# A minibinder for TusB and its variants

The starting design is a 92-residue helical minibinder that rests its third and fourth helices against the sulfurtransferase complex subunit TusB from Nitrospirota.

Target sequence: MTTRKTLYLLRQPIQDSSHSLLPSTEDPHAADLVTLVLLEQAVGSAPPFPGPVYVLSPESEASASRGSNSVISYRDLVALITEHETTIVL

Starting binder sequence: NNEEEKEEKEEENLKTLKAFKSAKDVRNYAIRRVKKLFGKEDKELIDFMFKAALAIFILFKSGKSAKYKKILVELMVVANEELEEKVKAKLN

All structures and outcomes here are computed rather than measured, with the effect of each substitution inferred from the predicted interface.

On binder helix 4, Ile71, Glu74, Leu75 and Val78 gather around the target's Tyr74, with Leu75 also reaching target Leu77 and Val78. To either side, binder Tyr68 lies against target Arg11 and Glu40, and binder Glu82 forms a salt bridge with target Arg75. On helix 3, Leu59 covers target Leu9 and Val89, while Lys51 hydrogen-bonds to the backbone of target Thr82. Each mutant is compared with the parent sequence, the best design so far, and its substitutions carry forward only if it improves on that parent.

1. When R32K/F57W is introduced, the predicted complex is about as tight as before. Neither binder position, 32 on helix 2 or 57 on helix 3, holds a lasting contact with the target in either form, which probably explains the indifference.

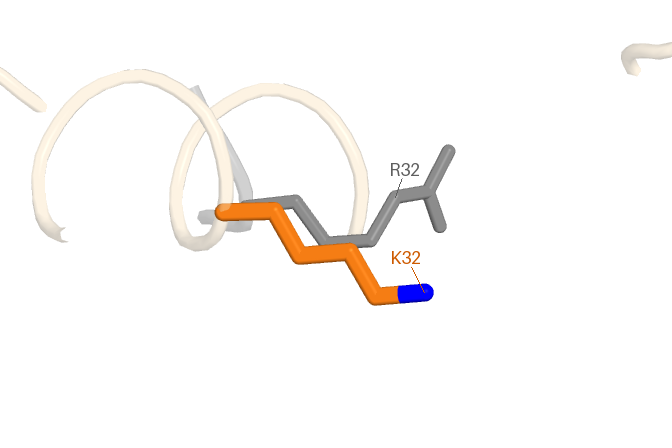
Close-up of R32K, with the old side chain gray and the new one orange; target residues, blue in these close-ups, are too distant to be drawn here. Each close-up shows one of several predicted models, with close polar atoms joined by dashes; the discussion ignores those that don't recur across predictions.

2. F48N/E74F is predicted to bind more loosely than the parent sequence. Binder Phe48 only grazes target Thr82, whereas binder Glu74 hydrogen-bonds to target Tyr74, which a phenylalanine side chain cannot do in the same way. The mutant cannot be placed reliably, so losing that bond is only one possible cause.

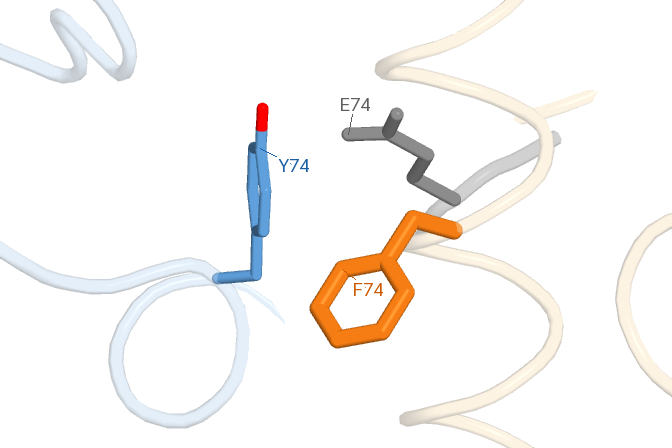
Close-up of E74F beside target Tyr74.

3. The I71V/V78L mutant is dropped, as it is expected to bind worse. In the parent, both binder residues lean on target Tyr74, and position 78 also meets target Arg75 and Val78. Shortening one side chain and lengthening the other may spoil the fit despite keeping both hydrophobic, but there is no dependable structure to check.

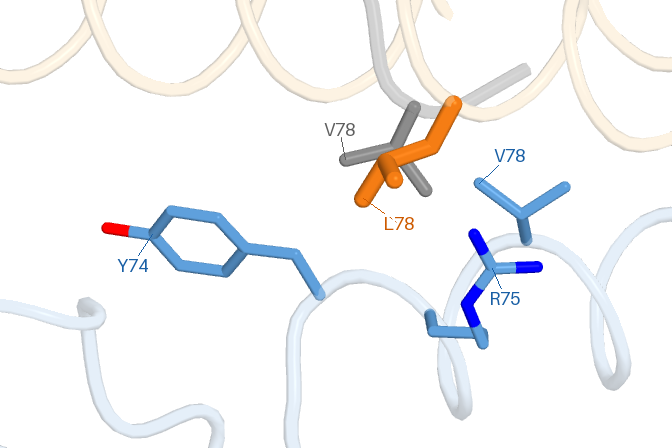
Close-up of V78L with target Tyr74, Arg75 and Val78.

4. Taken as a pair, K51Q/A79L appears to disfavor binding in the prediction. Glutamine removes the charged amine that binder Lys51 offers the backbone of target Thr82, and leucine adds bulk where binder Ala79 just reaches target Val78. Either could be costly, and the mutant's position on the target is uncertain.

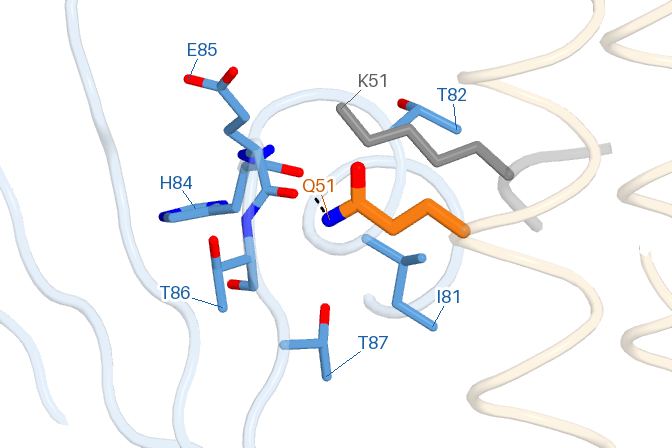
Close-up of K51Q with target Ile81, Thr82 and His84 through Thr87.

5. With K51R/E74F in place, the modelled complex is weaker. Arginine keeps the charge of binder Lys51 but presents a broader group to target Thr82, while phenylalanine again removes the carboxylate that bonds to target Tyr74. No clear binding mode emerges, and the two effects cannot be separated.

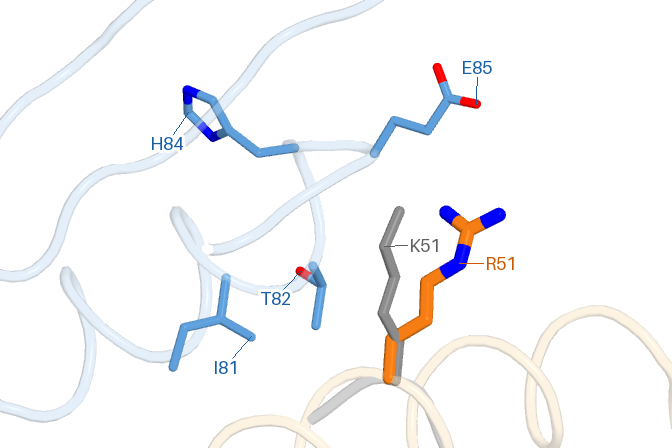
Close-up of K51R, laid onto the parent's pose, with target Ile81, Thr82, His84 and Glu85.

6. A79Q/E85D is computed to be far looser than the parent sequence. Binder Ala79 and Glu85 only brush target Val78 and Arg75, respectively, so their contacts do not explain so large a loss. Glutamine may crowd a hydrophobic spot, though the mutant's placement is too doubtful to tell.

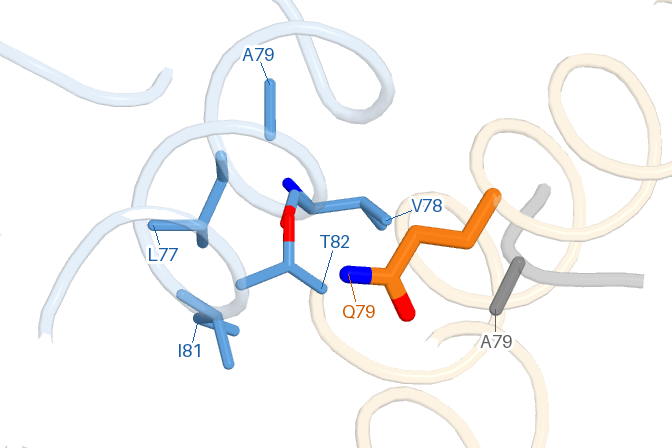
Close-up of A79Q, laid onto the parent's pose, with target Leu77, Val78, Ala79, Ile81 and Thr82.

7. The Y68N/E81W mutant brings no clear gain or loss in predicted binding. Binder Asn68 gives up the tyrosine's contact with target Arg11 but hydrogen-bonds to target Glu40. Binder Trp81 lies against target Arg75, which the glutamate hardly reaches, and binder Glu82 also closes on that arginine. These changes may offset one another.

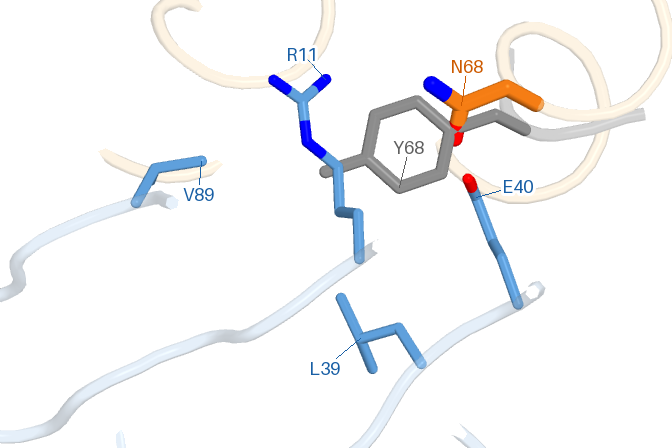
Close-up of Y68N with target Arg11, Leu39, Glu40 and Val89.

8. Taken together, F48S/K51H appears to weaken the computed binding. Both binder positions face target Thr82 in the parent. Serine strips away an aromatic surface, and histidine may be too short to reproduce the lysine's hydrogen bond, but the mutant has no trustworthy docking arrangement to confirm this.

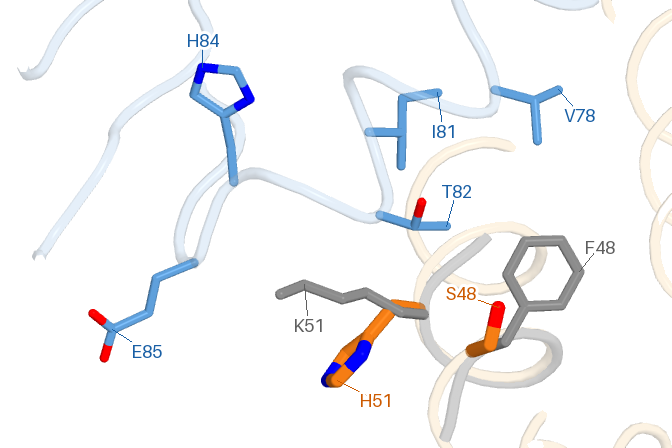
Close-up of F48S/K51H, laid onto the parent's pose, with target Val78, Ile81, Thr82, His84 and Glu85.

9. When I71R is introduced, predicted binding is essentially no different. Binder Arg71 keeps contact with target Tyr74, extends to target Pro58 and forms a salt bridge with target Glu61. Binder Ile58 and Leu59 gain packing, while binder Lys51 and Tyr68 lose some, so the interface seems to shift without improving.

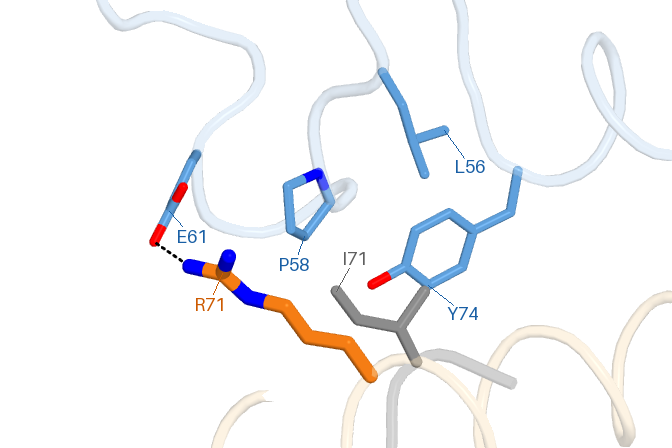
Close-up of I71R with target Leu56, Pro58, Glu61 and Tyr74.

10. F48P/Y68K is expected to be looser than the parent sequence. Proline tends to disrupt helices and here falls in binder helix 3, while binder Lys68 puts a positive charge where tyrosine lies against target Arg11. Both are plausible liabilities, although the mutant's contacts cannot be assigned.

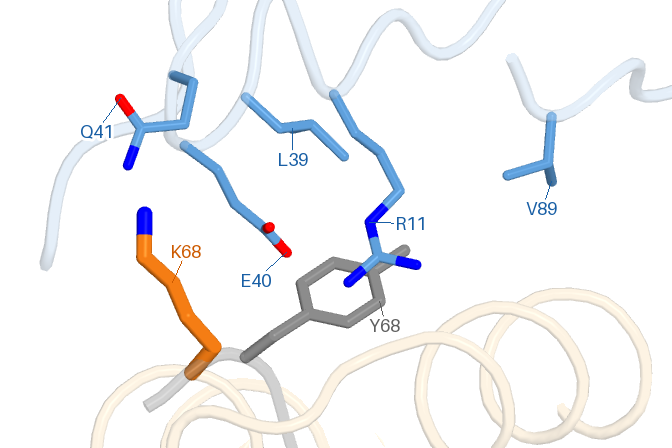
Close-up of Y68K with target Arg11, Leu39, Glu40, Gln41 and Val89.

11. The S62K/I71R mutant is a keeper, predicted to bind better, and becomes the parent sequence. Binder Ser62 scarcely reaches target Arg11, but lysine lies along target Arg11 and Val89, with backbone-mediated hydrogen bonds to both, despite the nearby like charge. Binder Arg71 again meets target Pro58 and Glu61. Since I71R alone is neutral, the gain points to Lys62, at least in the company of Arg71.

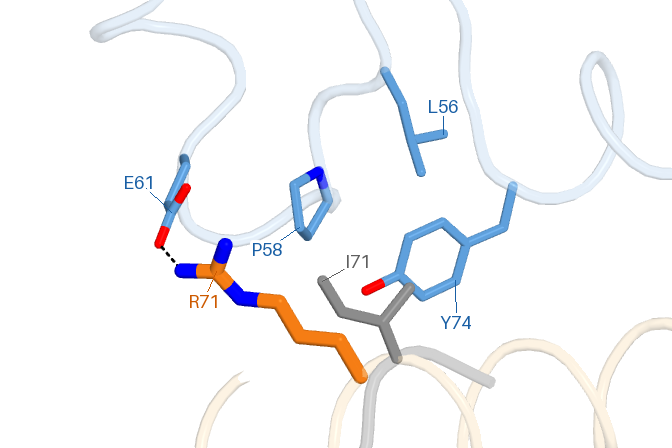
Close-up of I71R in the S62K/I71R mutant, with target Leu56, Pro58, Glu61 and Tyr74.

12. Taken on its own, G63S appears to favor binding strongly in the prediction, and it is carried forward. The contacts do not explain this. The new serine, in a binder loop, merely grazes target Glu40, while binder Lys62 loses its hydrogen bond to target Val89 and binder Glu81 loses a salt bridge to target Arg75. Replacing a flexible glycine may steady the connection between the two binding helices.

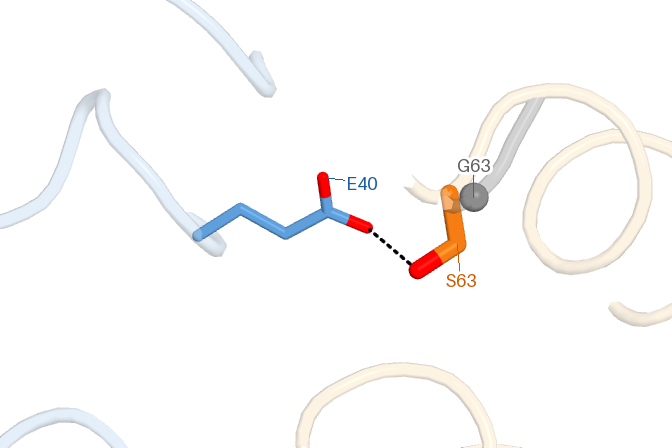
Close-up of G63S beside target Glu40.

13. When K62Q/R71L is introduced, the modelled complex is far weaker. Binder Gln62 only skims target Arg11 and Val89, where lysine fits closely. Binder Leu71 contacts target Pro58 and Tyr74 but cannot replace the arginine's salt bridge, which in this parent goes to target Glu59. Both losses may contribute.

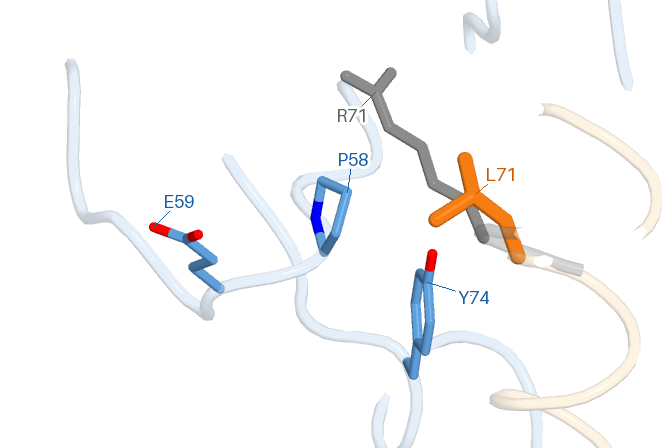
Close-up of R71L with target Pro58, Glu59 and Tyr74.

14. R71K/A79L is predicted to hold less tightly than the parent sequence. Binder Lys71 keeps the charge yet lets go of target Pro58 and Glu59, suggesting that arginine's reach and shape matter. Binder Leu79 gains no real contact with target Val78, and binder Lys51 loses packing against target Thr82. Either substitution could be responsible.

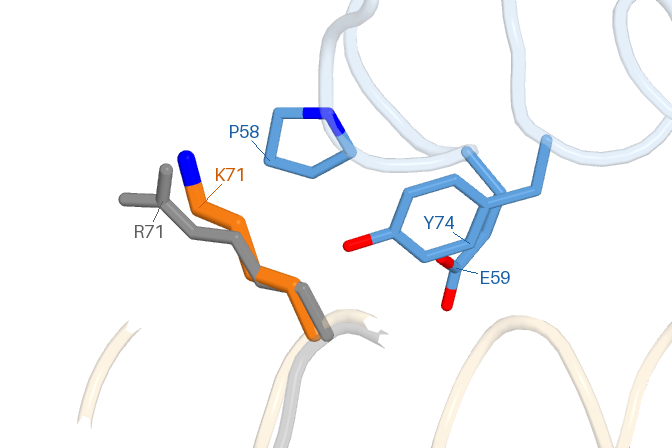
Close-up of R71K with target Pro58, Glu59 and Tyr74.

15. The L72Y/E82I mutant is kept as the new parent sequence, with better predicted binding. Binder Leu72 has no stable target contact, whereas tyrosine rests against target Glu40 and hydrogen-bonds to it. Binder Ile82 gives up the salt bridge to target Arg75 but stays against that side chain and adds target Val78. The new polar contact, the wider hydrophobic cover or both presumably outweigh this and the loss of binder Lys62's backbone hydrogen bond to target Arg11.

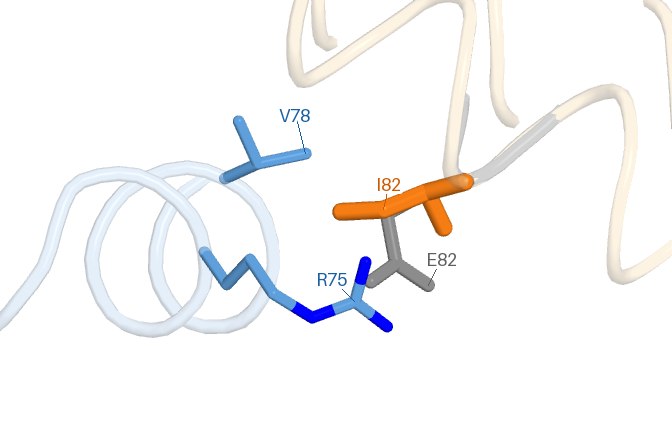
Close-up of E82I with target Arg75 and Val78.

16. As a pair, K62Y/L75I appears neutral for computed binding. Binder Tyr62 only brushes target Arg11 and leaves target Val89, while binder Ile75 keeps target Tyr74 but loses target Leu77 and Val78. Removing the like charge beside target Arg11 might compensate, but the thinner packing makes this tie hard to explain.

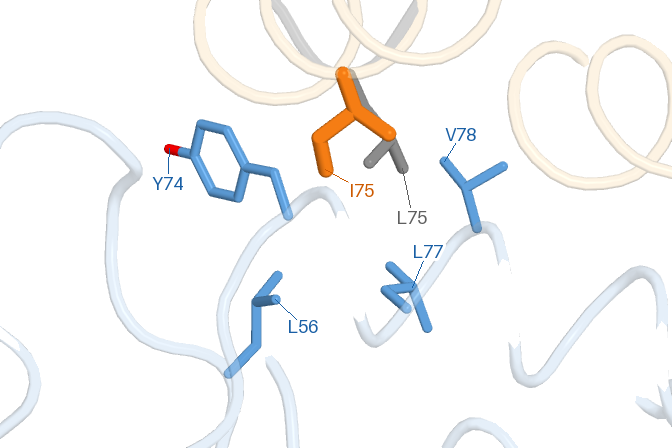
Close-up of L75I with target Leu56, Tyr74, Leu77 and Val78.

17. With A52V introduced, the predicted complex is about equally tight. The larger binder side chain turns a glancing contact with target Val78 into real packing, but binder Leu75 loses that same partner. Binder Lys51 moves from target Thr82 and Glu85 toward target Ile81, so contacts seem simply to be redistributed.

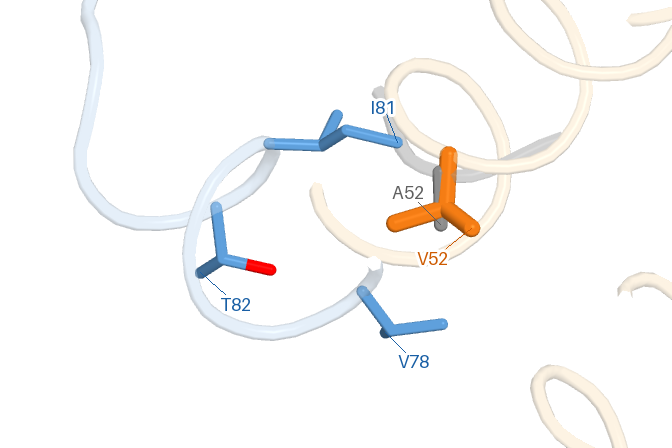
Close-up of A52V with target Val78, Ile81 and Thr82.

18. I58V/E85D is probably indistinguishable from the parent sequence in modelled affinity. Each side chain loses a carbon but keeps its role: binder Val58 still sits against target Val89, and binder Asp85 still forms a salt bridge with target Arg75.

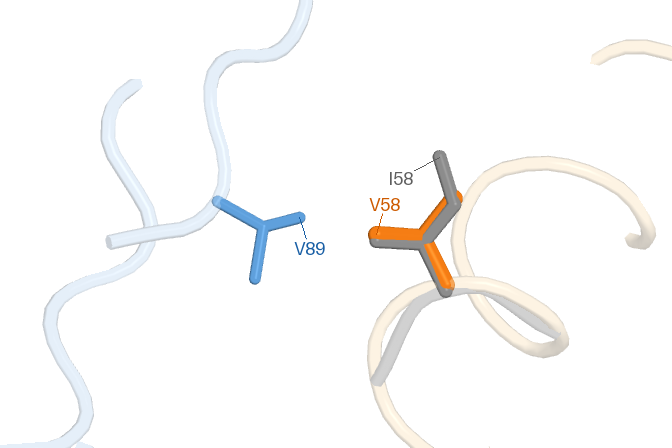
Close-up of I58V beside target Val89.

19. The S63V mutant gives neither gain nor loss in predicted binding. Like serine, binder Val63 lies at the fringe of target Arg11 and Glu40, and binder Lys62 regains its backbone hydrogen bond to target Arg11. The hydroxyl seems dispensable, which fits the idea that replacing glycine is what helps this loop.

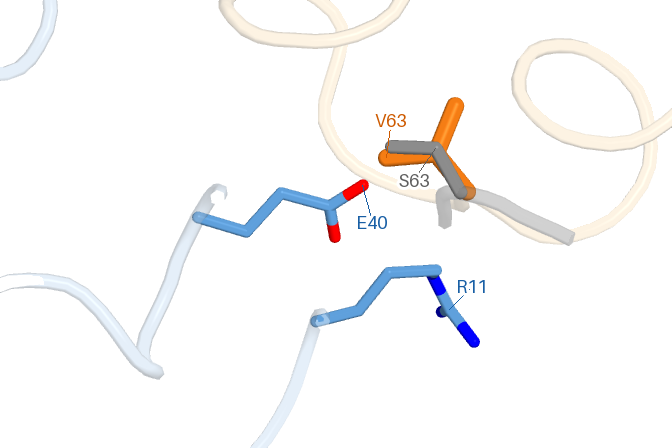
Close-up of S63V with target Arg11 and Glu40.

The best design overall is mutant 15, which carries S62K/G63S/I71R/L72Y/E82I. It is predicted to bind far better than the starting design, and its interface is modelled with confidence.

Final binder sequence: NNEEEKEEKEEENLKTLKAFKSAKDVRNYAIRRVKKLFGKEDKELIDFMFKAALAIFILFKKSKSAKYKKRYVELMVVANEILEEKVKAKLN

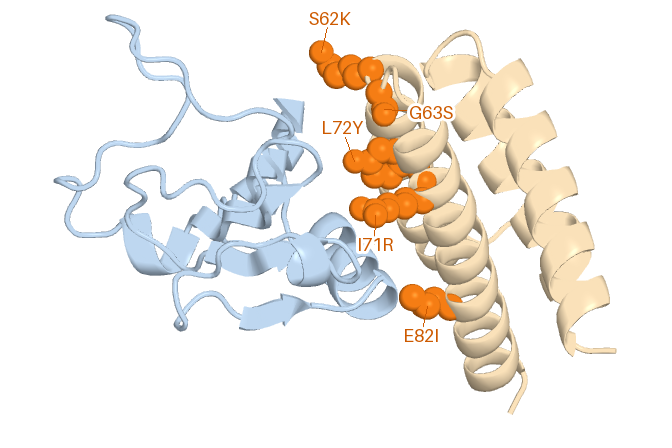
The whole final complex, with the target pale blue, the binder pale orange and the side chains that differ from the start as orange spheres.

The predictions favor a binder that covers two largely hydrophobic patches. Binder Phe48, Ala55, Leu75, Val78 and Ile82 cover the target's helical face from Tyr74 to Thr82. Binder Ile58 and Leu59 supply aliphatic packing around target Val89, with the leucine extending to target Leu9 and Leu39.

Around these patches, they favor polar side chains with enough reach: binder Lys51 for the backbone of target His84 and Glu85, binder Glu74 for target Tyr74, binder Arg71 for the target's acidic Glu59 region, binder Tyr72 for target Glu40, and an acid at binder position 85 for target Arg75. At binder position 62, lysine is preferred to serine, although tyrosine is tolerated alongside L75I. The clearest single preference is to avoid glycine at binder position 63, where serine and valine serve about equally.

The predictions also argue against replacing binder Phe48, Lys51 or Glu74, enlarging binder Val78 or Ala79, or exchanging binder Arg71 for leucine or lysine. Each of these warnings comes from double mutants, so the cost of any one substitution remains uncertain.